The target is a UPF0033 domain-containing protein from the Terrabacteria group.

Target sequence: MVVELDLRGSICPGPTVETLAVLKALPPGGRLTVITDYPPARQTIPRLVEQRRCSWRITEDDGKTFHMEIVKGG

Starting nanobody, numbered sequentially rather than by an antibody scheme: ELQLVESGGGLVQAGGSLTVSCAASGFTGSWLLEHWSRQAPGKERELVATIDSDGSTEYADTVKGRFTISRDNAKNTLYLQMNSLKPEDTAMYYCARVPLTPKSRLYWGQGTQVTVSG

Predicted starting complex, target first:
Amino acid sequence: MVVELDLRGSICPGPTVETLAVLKALPPGGRLTVITDYPPARQTIPRLVEQRRCSWRITEDDGKTFHMEIVKGG
Amino acid sequence: ELQLVESGGGLVQAGGSLTVSCAASGFTGSWLLEHWSRQAPGKERELVATIDSDGSTEYADTVKGRFTISRDNAKNTLYLQMNSLKPEDTAMYYCARVPLTPKSRLYWGQGTQVTVSG
Repeated sequence: MVVELDLRGSICPGPTVETLAVLKALPPGGRLTVITDYPPARQTIPRLVEQRRCSWRITEDDGKTFHMEIVKGG
Repeated sequence: ELQLVESGGGLVQAGGSLTVSCAASGFTGSWLLEHWSRQAPGKERELVATIDSDGSTEYADTVKGRFTISRDNAKNTLYLQMNSLKPEDTAMYYCARVPLTPKSRLYWGQGTQVTVSG
């Protein structure tokens, strides 16, 4: 399962909370690409997905908006 | 086009009950994640209740035992039943829904006002 989730403009509860909620709903091996323009998410999302045994990488970044690909463990 | 419309808000006395609804149009598939959030004047929007694709629910501690999130897939509608309402529950209530599609996003409704007096 591959999902691209556009969270640009999300402030509260915020892209980190939304990303974790969607990631919980994916099957193992699922891929989630999050698109966000919220700078703190660069640090918070990686930390929390690693705690959940998921891998991540930034695939695009123009300084305002970045794309983060997350693969659910398994 | 996918649209969410909340309804059912209003003025209610403390201790009362109210159900708010979120009807979806323009999409008839499955939902990956659905939630209710609320924003009181001068405060940040907070997550109230979530329901995921397998029906698992979670609630904020401040509403647990009083509020129930549910959905009716045949009507494509998300509900929040609010019981034992308190003045502190006064807020604009927003639904958010994430369709299960390859390219998805978080959709928000415009909100419905709930005001608890007394």

All structures and binding effects described here are computed predictions, not measurements.

What does L33E/R105V do to the starting nanobody? L33 in CDR1 rests against target A21, and R105 in CDR3 lies against target D6.

Prediction: Binding is greatly reduced, and no reliable pose emerges. A glutamate at 33 would bring a negative charge to a largely nonpolar helix face near target E18, a plausible penalty, although losing the arginine beside acidic D6 may also matter.

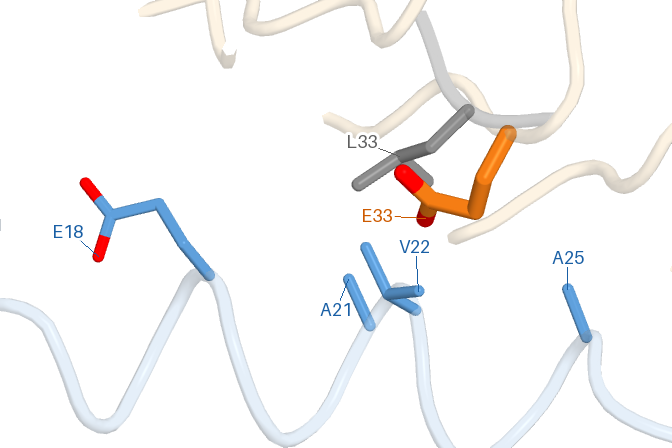
L33E near target E18, A21, V22 and A25, with the old side chain in gray, the new one in orange and target residues in blue. In every panel, a dashed line is a polar contact in that particular model; a bond that most other predictions lack is treated as absent in the text.

How does S104T/L106S fare? In CDR3, S104 forms backbone hydrogen bonds with target E4 and D6, while L106 contacts target L7 and E18.

Prediction: Binding is essentially unchanged, so the starting nanobody remains the current lead. T104 keeps the backbone bonds and adds contact with target L5, and S106 trades leucine's packing for a hydrogen bond to target E18. Gains and losses may roughly cancel.

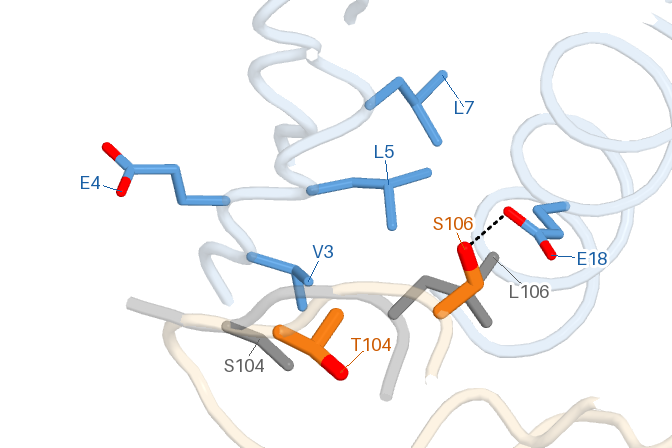
S104T/L106S with target V3, E4, L5, L7 and E18.

What follows from K103H/S104M? K103 only grazes target E4, next to the backbone pairing that S104 makes with the target strand.

Prediction: This design underperforms the current lead in silico and cannot be placed on the target with confidence. A long methionine may fit poorly where the two backbones run close together, but its effect cannot be separated from the histidine's.

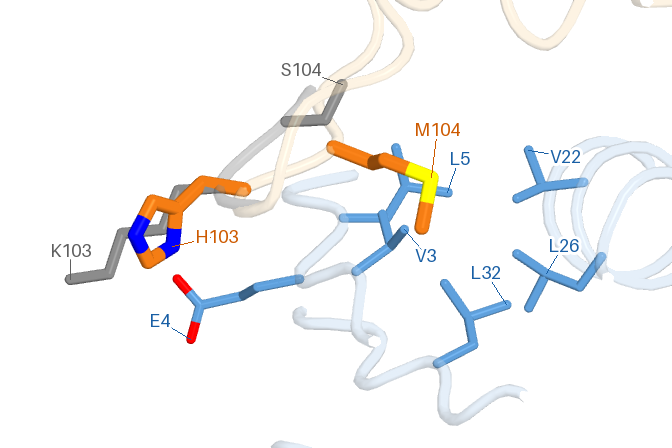
K103H/S104M laid onto the current lead's pose, near target V3, E4, L5 and V22.

And if the same positions, one brushing target E4 and the other paired with E4 and D6, receive K103R/S104K?

Prediction: Affinity is much lower, with no dependable model of the complex. Arginine conserves the charge at 103, so suspicion falls more naturally on K104, which would put a long, charged side chain near target V2 and L5.

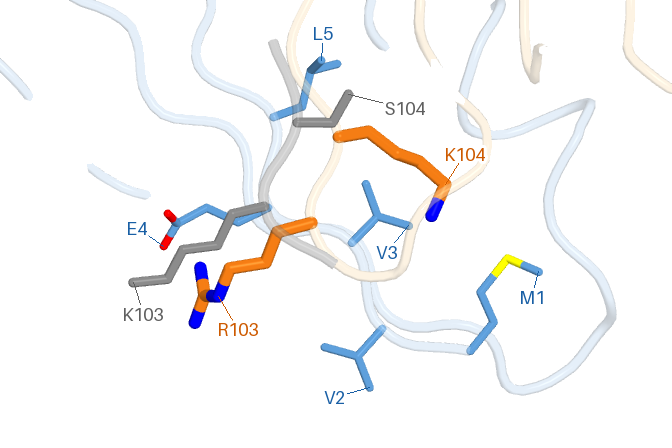
K103R/S104K laid onto the current lead's pose, alongside target M1 through L5.

What happens with V98W/P102V, both in CDR3? V98 lightly touches target L5 and V22, and the backbone of P102 hydrogen-bonds to that of target E4.

Prediction: The edits strongly impair binding, and the pose is unresolved. Tryptophan may be too large for the space at 98, and removing proline may loosen the loop where it meets the target strand.

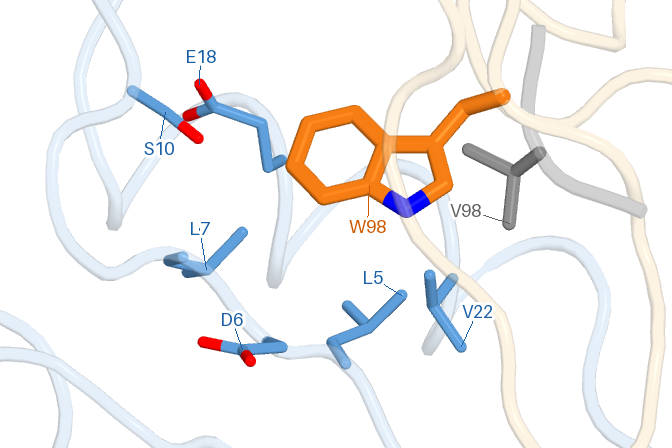
V98W among target L5, L7, E18 and V22.

How does L33R/L106V compare with the current lead? Binder L33 sits against target A21, and binder L106 against target L7 and E18.

Prediction: Binding is reduced, and no trustworthy pose is found. Arginine may suit the nonpolar part of the helix poorly despite the nearby E18. Valine at 106 offers neither leucine's reach nor serine's hydroxyl, so either edit could contribute.

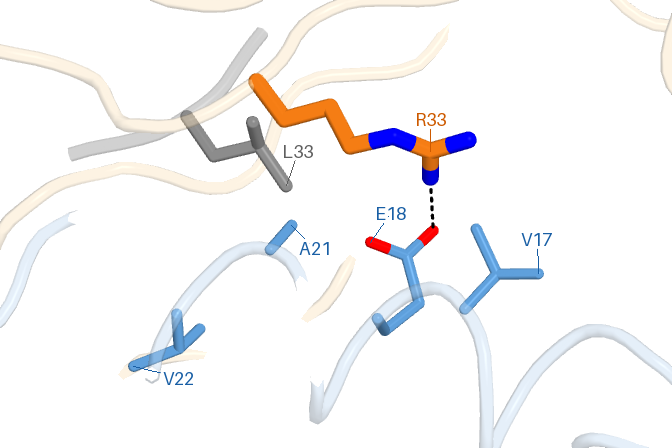
L33R facing target V17, E18, A21 and V22.

What is the effect of L100F/R105P in CDR3? L100 contacts target M1, and R105 leans on target D6.

Prediction: Affinity is lower, and the binding geometry is uncertain. Proline lacks a backbone NH and restricts the chain, which could disturb the strand pairing at neighboring S104. The bulkier F100 may add to the cost.

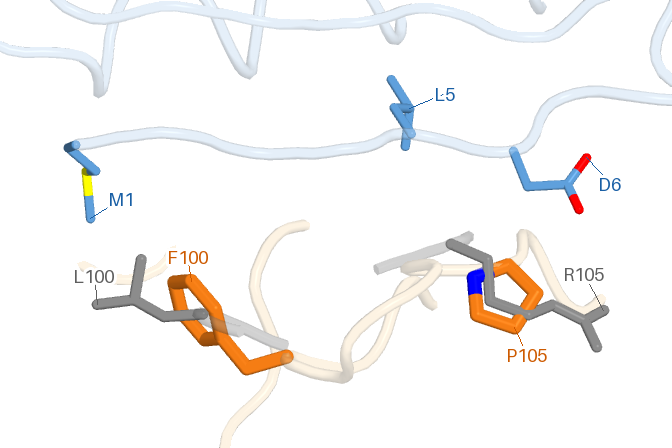
L100F/R105P with target M1, L5 and D6.

Where does S53Y/S104H rank? S53 in CDR2 just reaches target A25, while S104 pairs with the backbone of target E4 and D6.

Prediction: It underperforms by a wide margin in silico, without a credible pose. Histidine, like methionine and lysine, may be too bulky for position 104, though the tyrosine could also crowd the target helix.

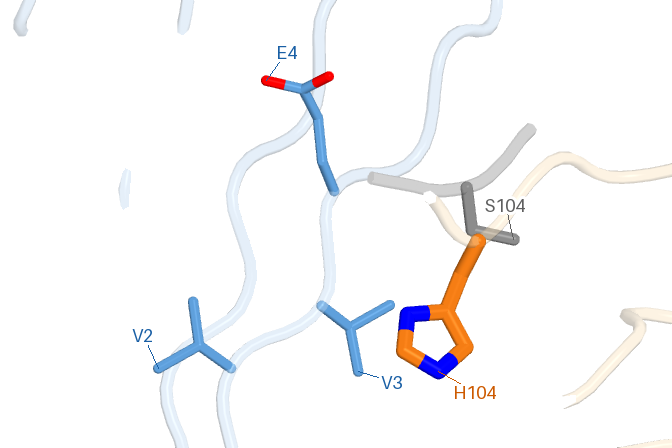
S104H beside target V2, V3 and E4.

What about S53I/S104T, which replaces the same two serines, one at the edge of target A25 and the other bonded to target E4 and D6?

Prediction: Binding is improved, and this design becomes the current lead. T104 retains the backbone bonds and touches target L5, while I53 makes no consistent target contact. Binder P102 gains a backbone hydrogen bond with target V3, and binder L33 reaches target V17. Threonine is small and favors extended strands, so it may steady the pairing. It brought no net gain alongside L106S, however, and cannot take sole credit.

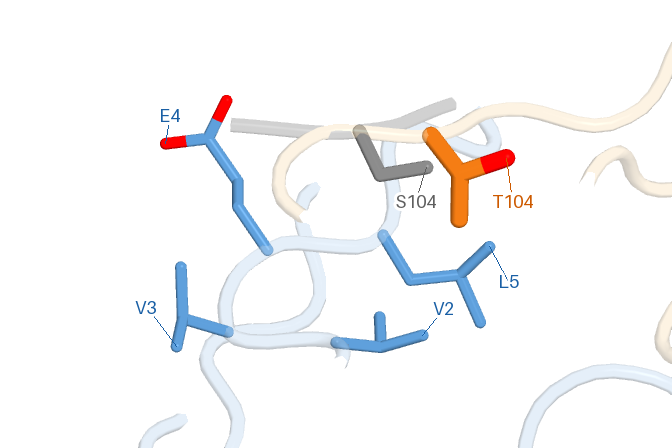
S104T next to target V2, V3, E4 and L5.

With S53I/S104T carried forward, what does D52I/S56Y do in CDR2? D52 forms a salt bridge with target K24, which S56 only skims.

Prediction: Affinity is higher, and both edits join the current lead. I52 lies against target K24 and A25, and Y56 also contacts K24. The salt bridges from binder D52 and D54 to that lysine disappear, while binder L32, L33 and H35 gain contacts with target A25, V22 and P13, respectively. Packing along the lysine's hydrocarbon stem may offset the lost charge pairing, but neither edit is tested alone.

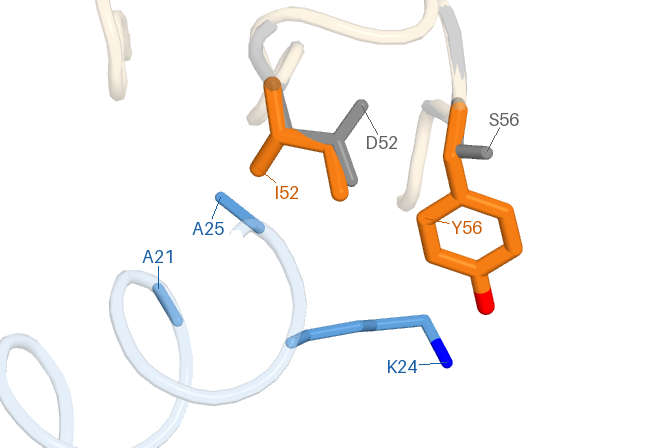
D52I/S56Y near target A21, K24 and A25, with the previous binder laid onto the new pose.

How does the nanobody respond to Y56S/V98F? Y56 rests on target K24, and V98 makes only glancing contact with target L5.

Prediction: Binding is sharply reduced, and the current lead stands. S56 scarcely reaches K24. F98 presses against target L5, L7 and E18, and binder H35 loses its hydrogen bond to E18. The ring plausibly disrupts the polar surroundings of this glutamate, a reminder that added contact need not be favorable.

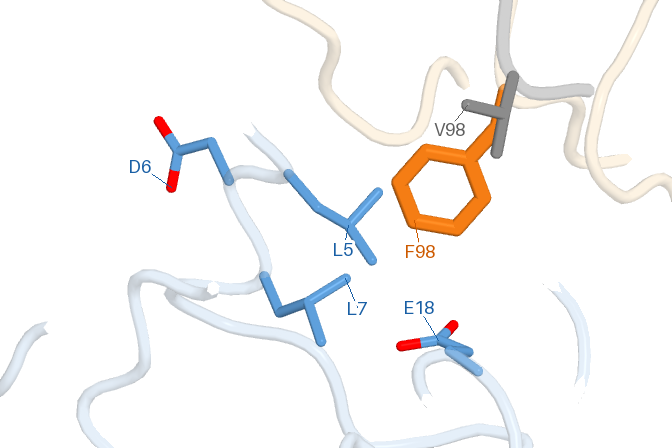
V98F among target L5, D6, L7 and E18.

What comes of I52D/L106S? I52 contacts target K24 and A25, and L106 now lies against target E18.

Prediction: The design outperforms the current lead in silico and replaces it. The pose shifts, D52 regains its salt bridge with K24, and S106 hydrogen-bonds to target S10 and E18. Binder L33 moves from target V22 toward V17 and E18, and framework R45 meets target P13. Giving both charged target residues polar partners may explain the gain. Because L106S was part of a neutral pair earlier, its value may depend on the surrounding sequence and pose.

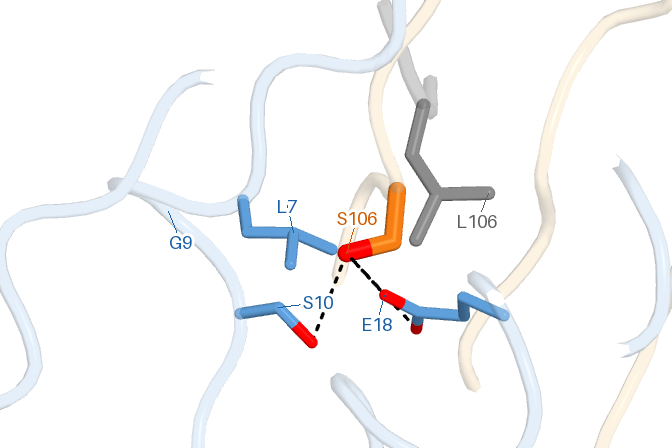
L106S with target L7, G9, S10 and E18.

On this background, what does T50P/T104D do? T50 in CDR2 brushes target V17, while T104 touches target V2 and pairs with the backbone of E4 and D6.

Prediction: Affinity is far lower, and the complex has no well-defined arrangement. Aspartate would add negative charge near the acidic E4 and D6, and proline could distort the nanobody strand leading into CDR2.

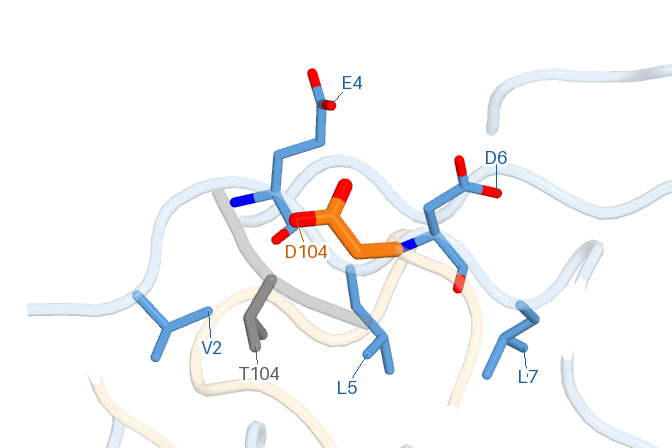
T104D laid onto the current lead's pose, near target V2, E4, L5 and D6.

How does V98H/P102F perform? V98 now contacts target E18, and P102 makes backbone hydrogen bonds with target V3 and E4.

Prediction: The pair severely impairs binding and yields no convincing pose. As with V98W/P102V, a larger residue at 98 accompanies loss of the proline, so crowding near E18, a changed loop shape or both could be responsible.

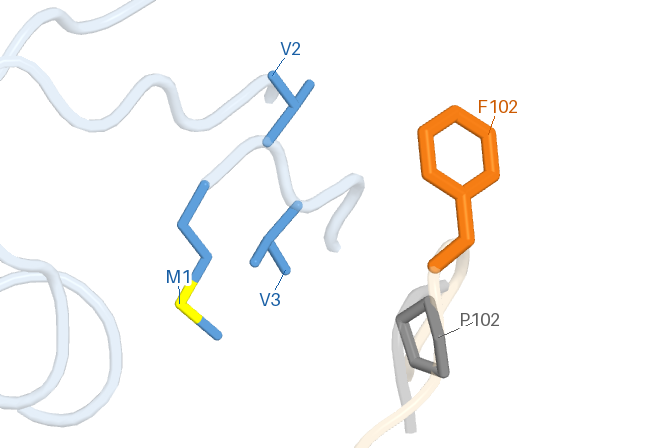
P102F beside target M1, V2 and V3.

What is the result of Y56S/E58N in CDR2? In the current lead, Y56 only grazes target K24, and E58 has no lasting contact with the target.

Prediction: Binding is about the same, and the edits are not kept. S56 remains at the fringe of K24 and N58 finds no steady partner, while binder T104 loses its contact with target V2. Both edited positions appear peripheral in this pose. That points toward V98F as the main cost in Y56S/V98F, although Y56 was more engaged there.

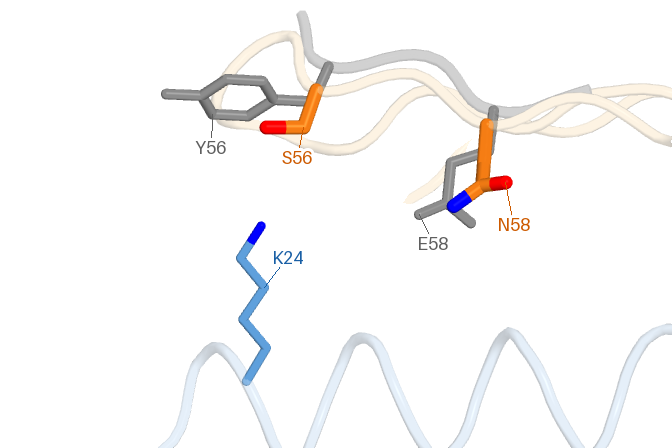
Y56S/E58N with target K24.

What does L33Y/S106K bring? L33 contacts target V17, E18 and A21, and S106 hydrogen-bonds to target S10 and E18.

Prediction: Affinity is lower, so the current lead is retained. Y33 hydrogen-bonds to target E18 and contacts A21 and V22, while K106 forms a salt bridge with E18 and touches target L5. The pose shifts, taking framework R45 and L47 off target P13 and binder V98 off E18. The larger side chains may win their new interactions at the expense of the wider fit.

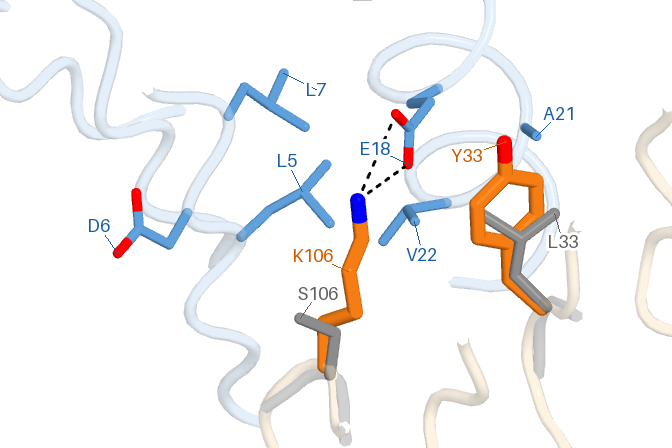
L33Y/S106K near target L5, E18, A21 and V22, with the previous binder laid onto the new pose.

How does Y56T/T104Q fare against the current lead? Y56 sits at the edge of target K24, while T104 contacts target V2 and forms backbone hydrogen bonds with target E4 and D6.

Prediction: Binding is greatly reduced, no reliable pose is found, and the edits are dropped. Since a small residue at 56 is tolerated in Y56S/E58N, glutamine is the likelier cause. Its longer side chain may crowd the strand pairing, consistent with every design that places something larger than threonine at 104.

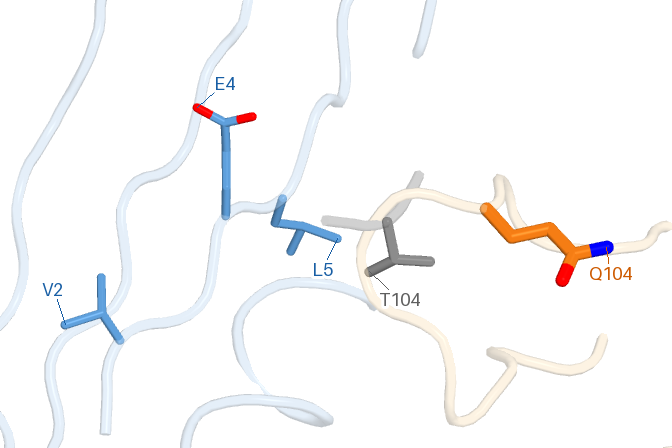
T104Q beside target V2, E4 and L5.

The best design overall is the one produced by I52D/L106S. It differs from the start by S53I/S56Y/S104T/L106S, its predicted affinity is much higher, and its interface is modelled with confidence.

Final sequence: ELQLVESGGGLVQAGGSLTVSCAASGFTGSWLLEHWSRQAPGKERELVATIDIDGYTEYADTVKGRFTISRDNAKNTLYLQMNSLKPEDTAMYYCARVPLTPKTRSYWGQGTQVTVSG

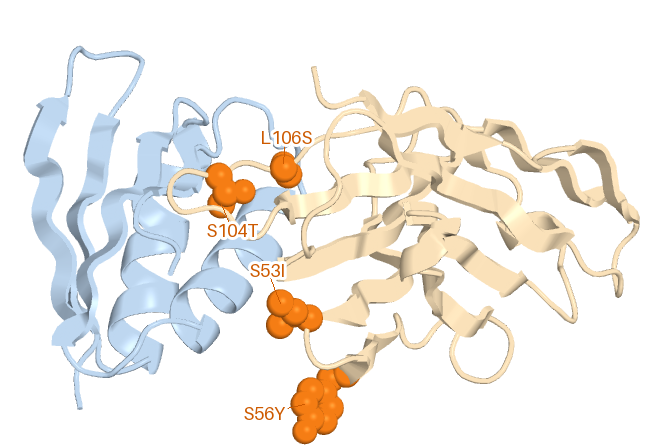
The whole final complex, with the target in pale blue, the binder in pale orange and side chains that differ from the start as orange spheres.

Against this target, the predictions favor a CDR3 that pairs backbone to backbone with target V3, E4 and D6. Binder positions 102 and 104 carry that pairing, with proline at 102 and a small residue at 104, threonine in the best design. Binder K103 and R105 lie against the target's acidic E4 and D6.

On the target helix, they favor compact hydrogen-bonding partners for E18, supplied by binder H35 and S106, with a modest valine at 98. Leucines at binder 32 and 33 cover target V17, A21 and V22, and binder D52 pairs with target K24, although nonpolar packing also appears workable there. Framework R45, L47 and W108 rest on the target loop at P13 and I11. Binder positions 56 and 58 seem more forgiving.

The predictions disfavor long, bulky or charged residues at 104, rings at 98, charge at 33, replacement of P102 and new prolines at 50 or 105. Each of these was tested alongside another edit, so the warnings that recur most, at 104 and 98, deserve the greatest weight.